The target was a DUF1292 domain-containing protein from Eubacteriales.

Target sequence: MLEIKTSSGFEIEINEQVLDNMELIDALSELEDNEFAISKVTLLVLGKEGKKRLYDHLRREDGTVPVQKVADEIGEIFTSQTGEAGKN

Starting nanobody binder, numbered sequentially along the chain: QVQLQESGGGLVQAGGSLRLSCAASGTTDGIVFMGWYRQAPGKERELVAGILAGGYTVYADSVKSRFTISRDNAKNTVYLQMNSLKPEDTAVYYCAAIRLKGGASSYWGQGTQVTVSS

Predicted structure:
């Protein structure tokens, strides 16, 4: 398990096996043609509950969730490393 | 803004080897994926190999065990070692990067020709 805390304060534990997933790579490849594929990437990395927690963390007062902020959080998750394994 | 520069393509006989390089420059923080795609005449572009920021690598079935992707973080460069080349590997090879900072962005190199003769 990877323990991750992003710069916005979002905290989550991720099974690193979710990164070894061809469907995740397919979803990342879709971003070249369709930036909305970030929703698929988020689901594949965080799972259903993790995605909901991230959206709730980023939700504005008007109830909307900023697309750019979701992408940025996922980017931090990919590029960060915490726990006993050390830093990136 | 990320610029990608490919090199290492060329003409090689079947069974031979080539090593492609892709150097990334510009705003490279936030790159979560770098990979190689190829496109042969009359065919759709396809993923060949990729590497995630955490070091996990992926390969198309058609190149598995023959090609190896690696990364030199000090140089912001990925490499594709292509062994046991076949004529069906003939294509233009493109380096691509996906950056997740300031939103989602993708970047492409100009392509490098790989030609495998029998």
């Amino acid at each position: 398990m990877l323990e991750i805390k992003t710069s916005s304060g979002f905290e989550i534990e991720i099974n690193e096996q979710v990164l070894d997933n061809m469907e995740l790579i397919d979803a990342l490849s879709e971003l070249e043609d369709n930036e909305f594929a970030i929703s698929k990437v988020t689901l594949l990395v965080l799972g259903k509950e993790g995605k909901k927690r991230l959206y709730d963390h980023l939700r504005r007062e008007d109830g909307t969730v900023p697309v750019q902020k979701v992408a940025d959080e996922i980017g931090e998750i990919f590029t960060s490393q915490t726990g006993e394994a050390g830093k990136n | 803004q990320v610029q990608l520069q490919e090199s290492g393509g060329g003409l090689v006989q079947a069974g031979g080897s080539l090593r492609l390089s892709c150097a990334a420059s510009g705003t490279t923080d936030g790159i979560v994926f770098m990979g190689w795609y190829r496109q042969a005449p009359g065919k759709e572009r396809e993923l060949v190999a990729g590497i995630l920021a955490g070091g996990y690598t992926v390969y198309a079935d058609s190149v598995k065990s023959r090609f190896t992707i690696s990364r030199d973080n000090a140089k912001n460069t990925v490499y594709l070692q292509m062994n046991s080349l076949k004529p069906e590997d003939t294509a233009v090879y493109y380096c691509a990067a996906i950056r997740l900072k300031g939103g989602a962005s993708s970047y492409w190199g100009q392509g490098t020709q790989v030609t495998v003769s029998s």

All structures and binding outcomes described here came from computational prediction, and none was measured.

Once the p.Gly54Asn variant was considered, binding was expected to stay about level with the starting design, which remained the template. Gly54, in the binder's CDR2 loop, had only grazed the target's Phe78. Asparagine brushed the target's Leu19 as well, but made no firm contact with either.

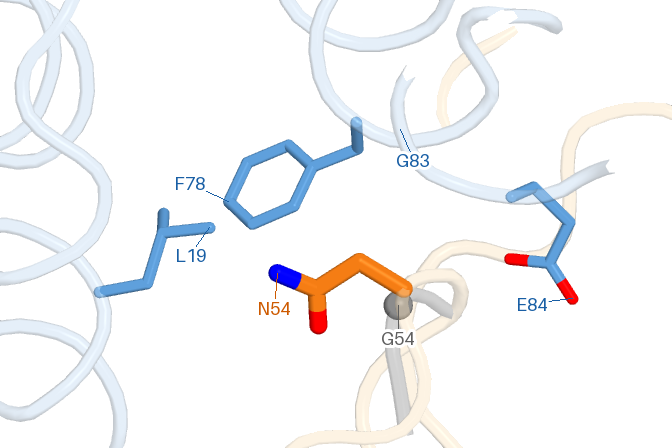
The p.Gly54Asn swap beside target Leu19 and Phe78, with the old side chain in gray, the new one in orange and target residues in blue. The close-ups each come from a single predicted structure, whose polar contacts are dashed; the description keeps to bonds found in a majority of the models.

With p.Leu52Tyr, also in CDR2, the template was predicted to be outperformed. Leucine had rested against the target's Leu19, Ile25 and Phe78. Tyrosine traded Ile25 for Leu24 and added a hydrogen bond to the Leu19 backbone. A ring tipped with a hydroxyl probably suited this greasy patch because it could both cover it and reach a polar main-chain group. Elsewhere, binder Ile98 and Leu100 gained contacts, while binder Gly103 lost a hydrogen bond. This variant became the template.

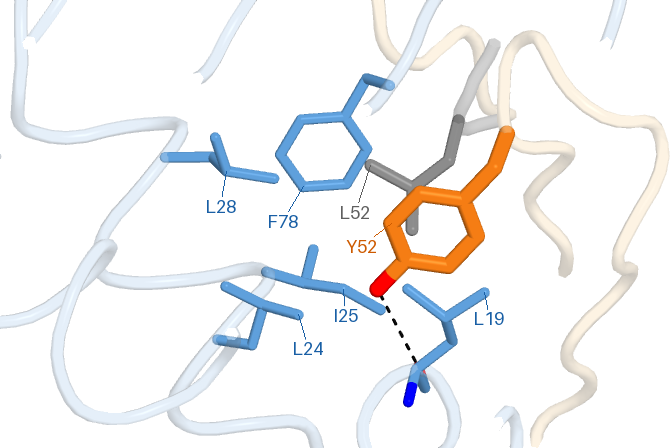
The p.Leu52Tyr swap with target Leu19, Leu24, Ile25 and Phe78.

The predicted change in binding for p.Leu100Arg was a large decrease. In the template, this CDR3 leucine lay against the target's Leu31, Ile74 and Gly75. With arginine, the binder could not be placed reliably, so there were no new contacts to interpret. A charge was plausibly unwelcome on so nonpolar a surface, and leucine stayed.

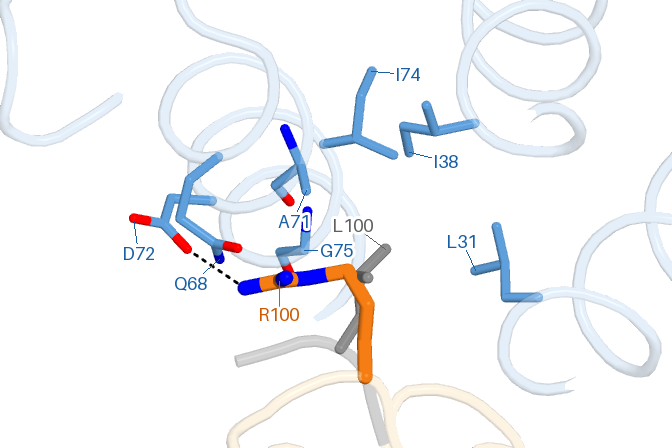
The p.Leu100Arg swap with target Leu31, Ile74 and Gly75.

Following p.Ala53Leu, the modelled complex was much less stable. Both side chains at this CDR2 position pressed against the target's Thr79, so the extra bulk found no new partner. Binder Leu100 gained target Phe78, but binder Tyr52 lost target Leu24 and binder Ile98 lost target Ser29. Leucine may have been too large for the space, nudging the binder out of position.

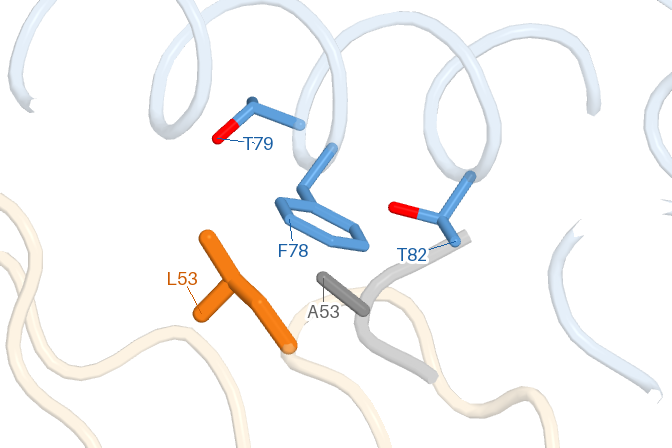
The p.Ala53Leu swap with target Phe78, Thr79 and Thr82.

For p.Ala53Ser, predicted binding deteriorated relative to the template. Serine kept alanine's contact with the target's Thr79 and hydrogen-bonded to that residue and to the target backbone at Phe78 and Thr79. Binder Gly54 and Ser106 gained hydrogen bonds too, so the contacts did not explain the decline. A hydroxyl must give up water to enter an interface, and perhaps the new bonds did not repay that cost. Alanine was retained.

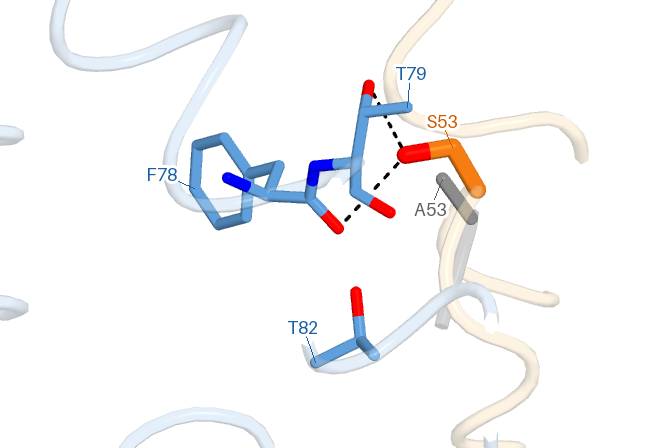
The p.Ala53Ser swap with target Phe78, Thr79 and Thr82.

With the p.Val32Leu variant, binding was expected to remain much as it was. Valine, in CDR1, had touched the target's Gly75 and Phe78, whereas leucine touched Leu28 and Phe78. Binder Gly102 also lost its backbone hydrogen bond to target Asp72. One nonpolar contact seemed to have substituted for another, and the template was unchanged.

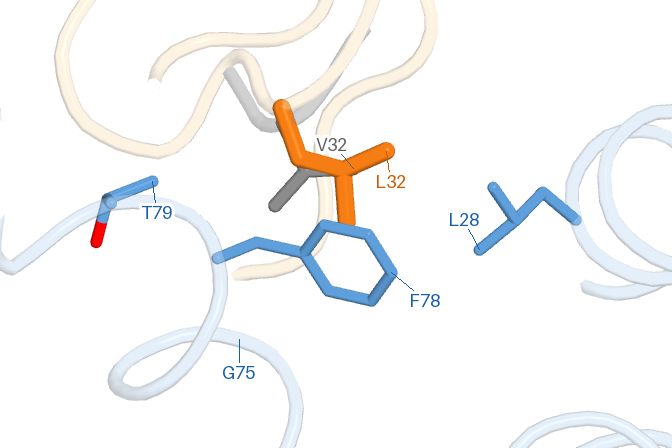
The p.Val32Leu swap with target Leu28, Gly75 and Phe78.

Against p.Ser106Ala, the template was predicted to remain the better binder. Ser106, in CDR3, had made a backbone hydrogen bond to the target's Glu32, while alanine only skimmed Ser29 and Glu32. Alanine has the same backbone groups, so the lost bond suggested a shift in the loop. New hydrogen bonds from binder Gly102 and Gly103 to target Gln68 and Asp72 apparently did not compensate.

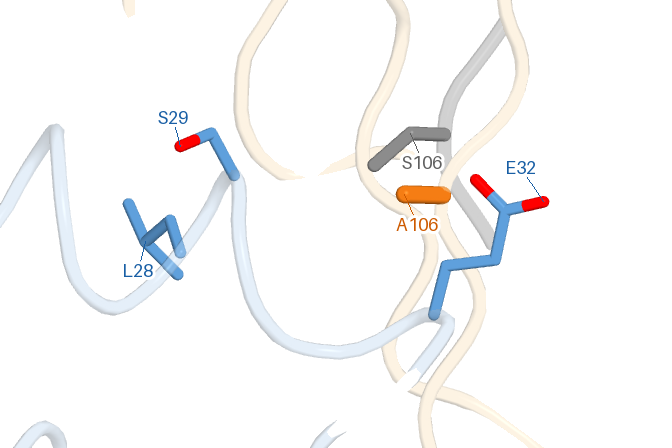
The p.Ser106Ala swap with target Ser29 and Glu32.

For p.Ser106Tyr, the computed change in binding was an increase. Tyrosine gave up serine's backbone hydrogen bond but lay against the target's Ser29 and Glu32, and its broad ring probably supplied packing that neither serine nor alanine could. Binder Trp108 gained a hydrogen bond to target Glu32, and binder Gly103 regained one to target Asp72, although binder Ile98 and Leu100 lost the contacts they had picked up earlier. The swap joined Tyr52 in the template.

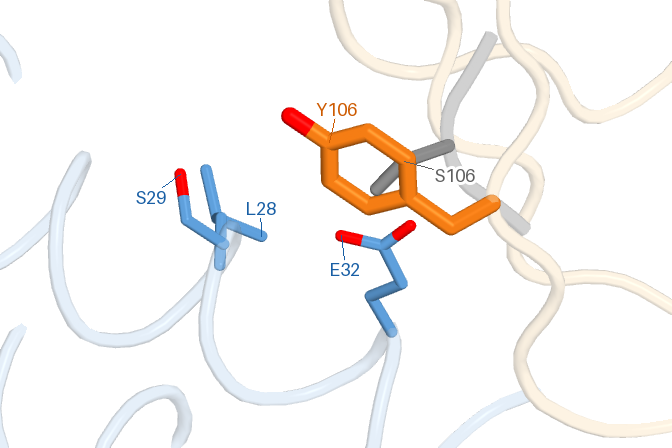
The p.Ser106Tyr swap with target Leu28, Ser29 and Glu32.

After p.Ile98Ala, the complex was predicted to be more stable. Despite its smaller size, alanine kept this CDR3 position's contact with the target's Leu28, and binder Phe33 and Tyr106 now reached that leucine too. Binder Gly102 gained a backbone hydrogen bond to target Gln68, while framework Tyr37 of the binder lost its bond to target Ser29. Trimming the branched side chain may have let the neighbouring rings settle closer. Ala98 was carried forward.

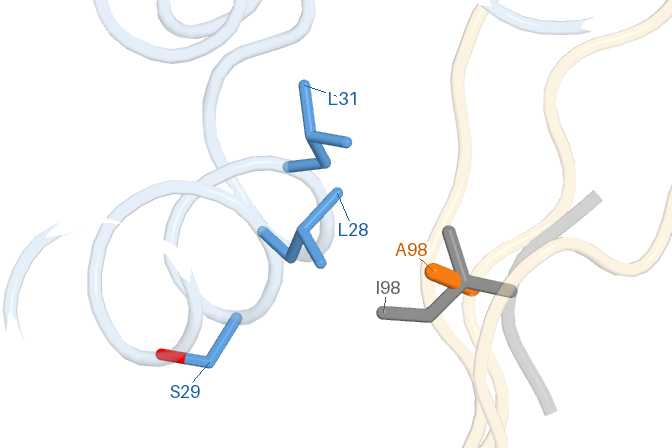
The p.Ile98Ala swap with target Leu28, Ser29 and Leu31.

With p.Tyr52Leu, which restored the original residue, modelled binding fell below the template's. Leucine returned to the target's Leu19, Ile25 and Phe78, giving up Leu24 and the hydrogen bond to the Leu19 backbone. Binder Tyr56 lost target Glu16 but bonded to Asp20, and binder Leu100 gained target Ala71. Tyrosine's advantage had thus survived the changes in CDR3, and it stayed.

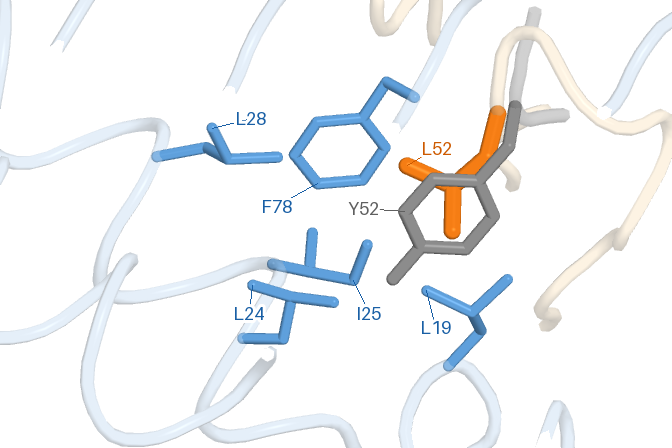
The p.Tyr52Leu swap with target Leu19, Leu24, Ile25 and Phe78.

Once p.Gly102Arg was introduced, binding was expected to be roughly unchanged. Glycine and arginine at this CDR3 position both hydrogen-bonded through their backbones to the target's Gln68 and Asp72. The positive side chain formed no salt bridge with the nearby aspartate, which suggested that the main chain did the work here. The template kept its glycine.

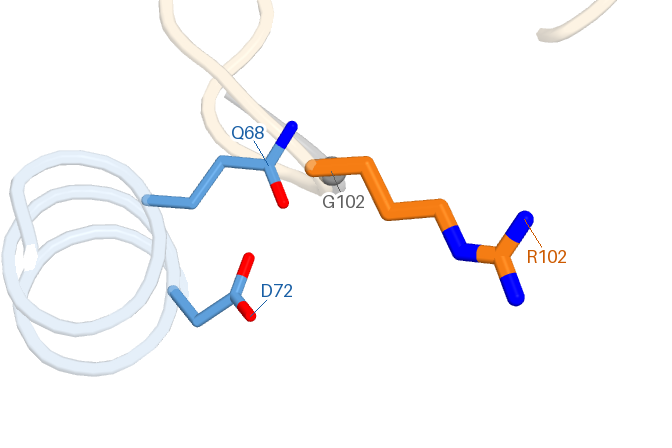
The p.Gly102Arg swap with target Gln68 and Asp72.

Compared with p.Tyr52Asn, the template was predicted to be by far the better binder. Asparagine touched only the target's Phe78, losing tyrosine's packing with Leu19 and Leu24 and its bond to the Leu19 backbone. Although it can form hydrogen bonds, asparagine was probably too short to reach that partner and too polar to replace the ring.

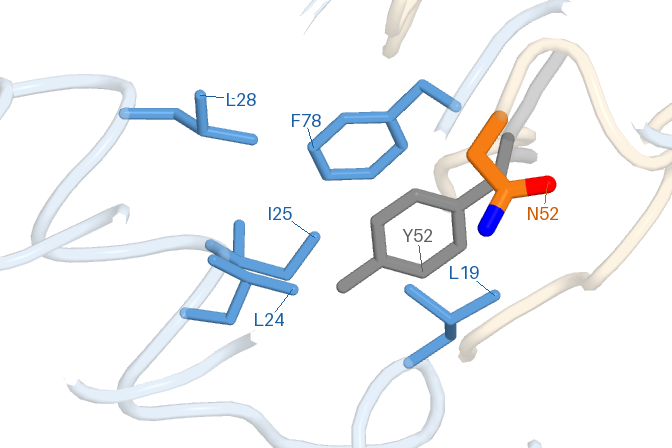
The p.Tyr52Asn swap with target Leu19, Leu24 and Phe78.

The predicted effect of p.Ser105Met was a decrease in binding. Serine, in CDR3, had scarcely met the target's Leu31, whereas methionine packed against both Leu31 and Glu35. However, binder Ala104 lost its own contact with Leu31, and binder Gly102 lost its bonds to target Gln68 and Asp72. Accommodating the long side chain seemed to have displaced the loop, so serine remained.

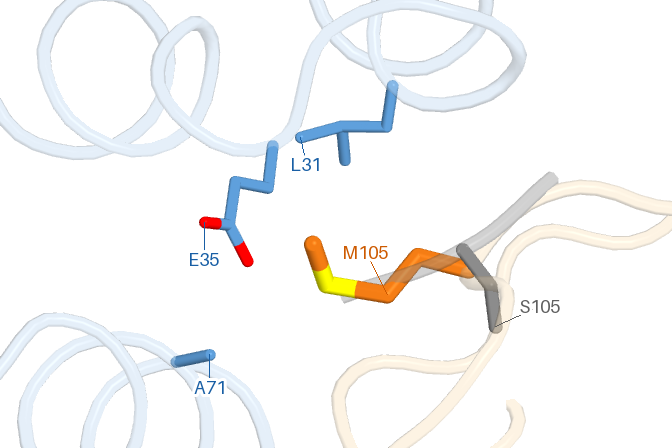
The p.Ser105Met swap with target Leu31 and Glu35.

Following p.Tyr106Arg, the computed complex was far less stable. Tyrosine had by now spread across the target's Leu28, Ser29, Leu31 and Glu32. Arginine held only Ser29, packing against it and bonding to its backbone, and did not pair with Glu32. Binder Trp108 lost its bond to that glutamate, though binder Leu100 regained target Leu31. The site appeared to favor a flat ring over a flexible, charged chain.

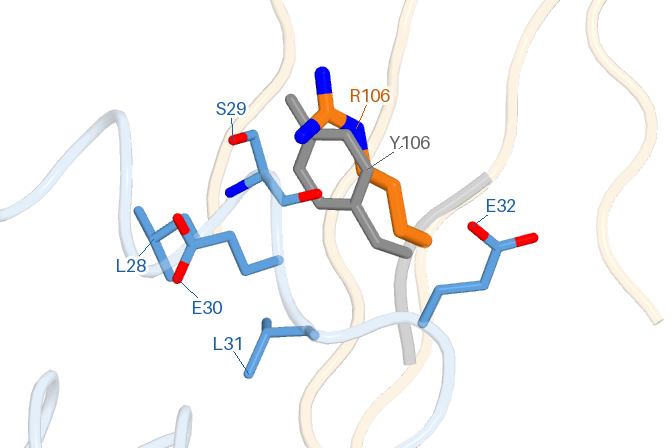
The p.Tyr106Arg swap with target Leu28, Ser29, Leu31 and Glu32.

For p.Ser105Ala, predicted binding held about steady. Alanine, like serine, made only glancing contact with the target's Leu31. The hydroxyl therefore seemed dispensable, which fitted the idea that methionine's size had been the difficulty. The template did not change.

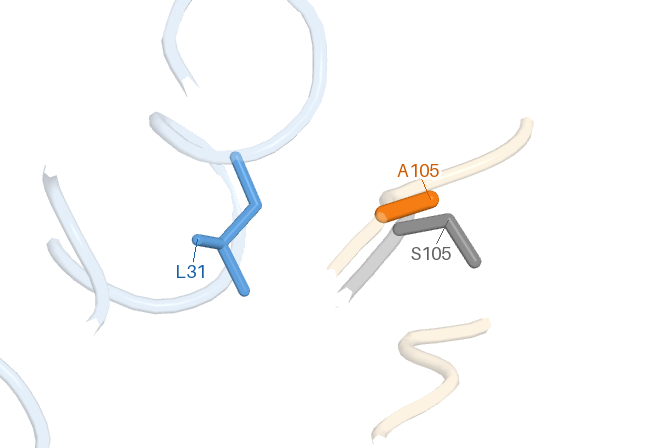
The p.Ser105Ala swap with target Leu31.

With the p.Leu100Asp variant, binding was expected to drop sharply. In the current template, leucine nestled among the target's Ile38, Ile74, Gly75 and Phe78. Aspartate touched Ala71 and Gly75 and bonded to the Gly75 backbone, but lost the large hydrophobic partners. Both charges had now fared badly here, suggesting that the pocket called for a nonpolar side chain.

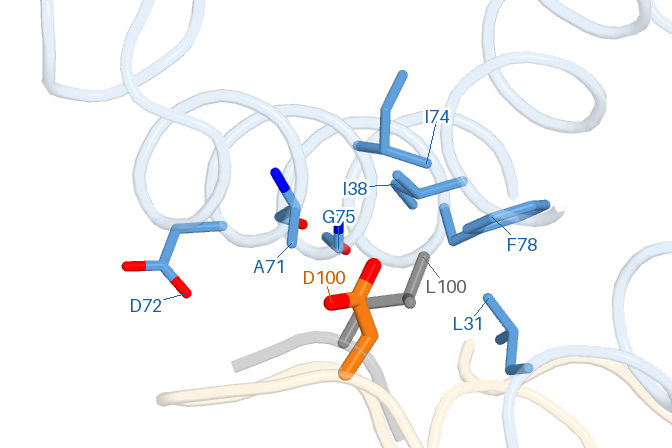
The p.Leu100Asp swap with target Ile38, Ala71, Ile74, Gly75 and Phe78.

Set against p.Tyr52Ala, the template was predicted to bind far better. Alanine kept no consistent contact with the target, leaving behind Leu19, Leu24 and Phe78, and the only gain was binder Leu100 touching target Ala71. Tyrosine had outdone leucine, and the shorter asparagine and alanine trailed it badly, so this patch probably needed both reach and hydrophobic surface.

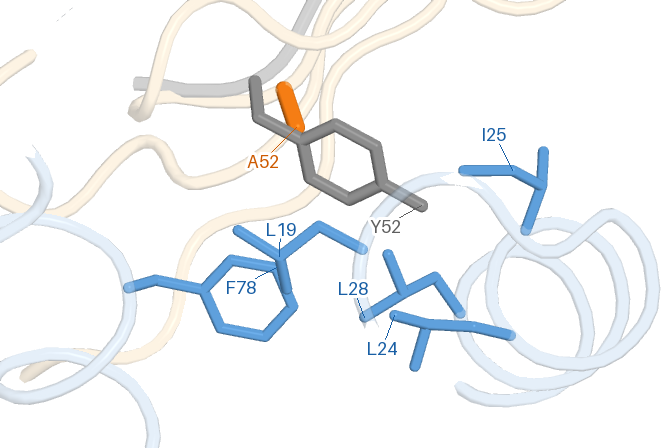
The p.Tyr52Ala swap with target Leu19, Leu24 and Phe78.

The modelled change in binding for p.Phe33Asp was a steep decrease. Phenylalanine, in CDR1, had covered the target's Ile25 and Leu28, while aspartate reached only Leu28. Besides losing the ring, the swap placed a negative charge against a hydrophobic face of an already acidic target, which was likely costly. Phenylalanine was kept.

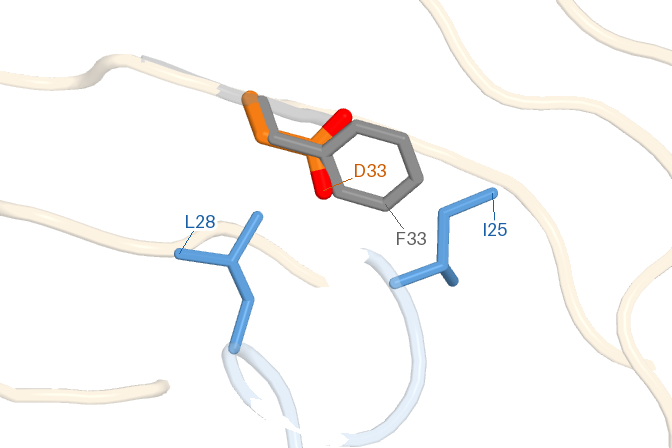
The p.Phe33Asp swap with target Ile25 and Leu28.

The best design overall carried p.Leu52Tyr, p.Ile98Ala and p.Ser106Tyr. It was predicted to bind far better than the starting nanobody, and its interface was modelled with confidence.

Final sequence: QVQLQESGGGLVQAGGSLRLSCAASGTTDGIVFMGWYRQAPGKERELVAGIYAGGYTVYADSVKSRFTISRDNAKNTVYLQMNSLKPEDTAVYYCAAARLKGGASYYWGQGTQVTVSS

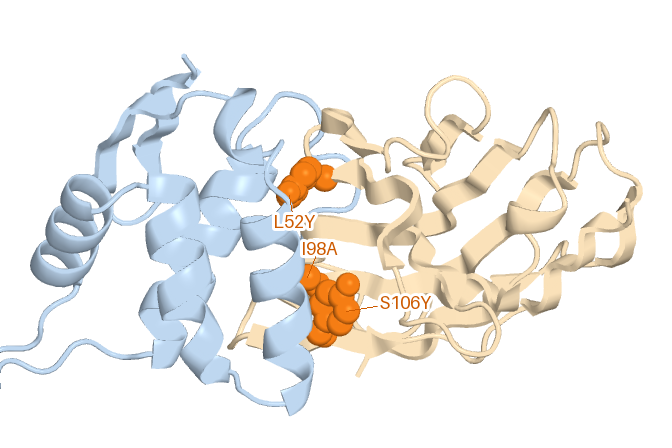
The final complex, with the target in pale blue, the binder in pale orange and side chains that differ from the start as orange spheres.

Taken together, the predictions favored a binder that covered the target's hydrophobic, largely helical face with nonpolar and aromatic side chains. Binder position 52 did best with tyrosine, spanning target Leu19, Leu24 and Phe78 and bonding to the Leu19 backbone. Binder position 100 favored leucine among target Ile38, Ile74, Gly75 and Phe78. Binder Phe33 covered target Ile25 and Leu28, and binder Tyr106 extended the coverage from Leu28 to Glu32.

Beside these large residues, the predictions favored small ones: alanine at binder positions 53 and 98, and serine or alanine at 105. Binder position 102 contributed backbone hydrogen bonds to target Gln68 and Asp72, and the swaps tried there and at 32 and 54 made little difference. The changes to avoid, by these predictions, were charges at binder positions 33, 100 and 106, shorter side chains at 52, bulk at 53 or 105, and a hydroxyl at 53, even though it added hydrogen bonds.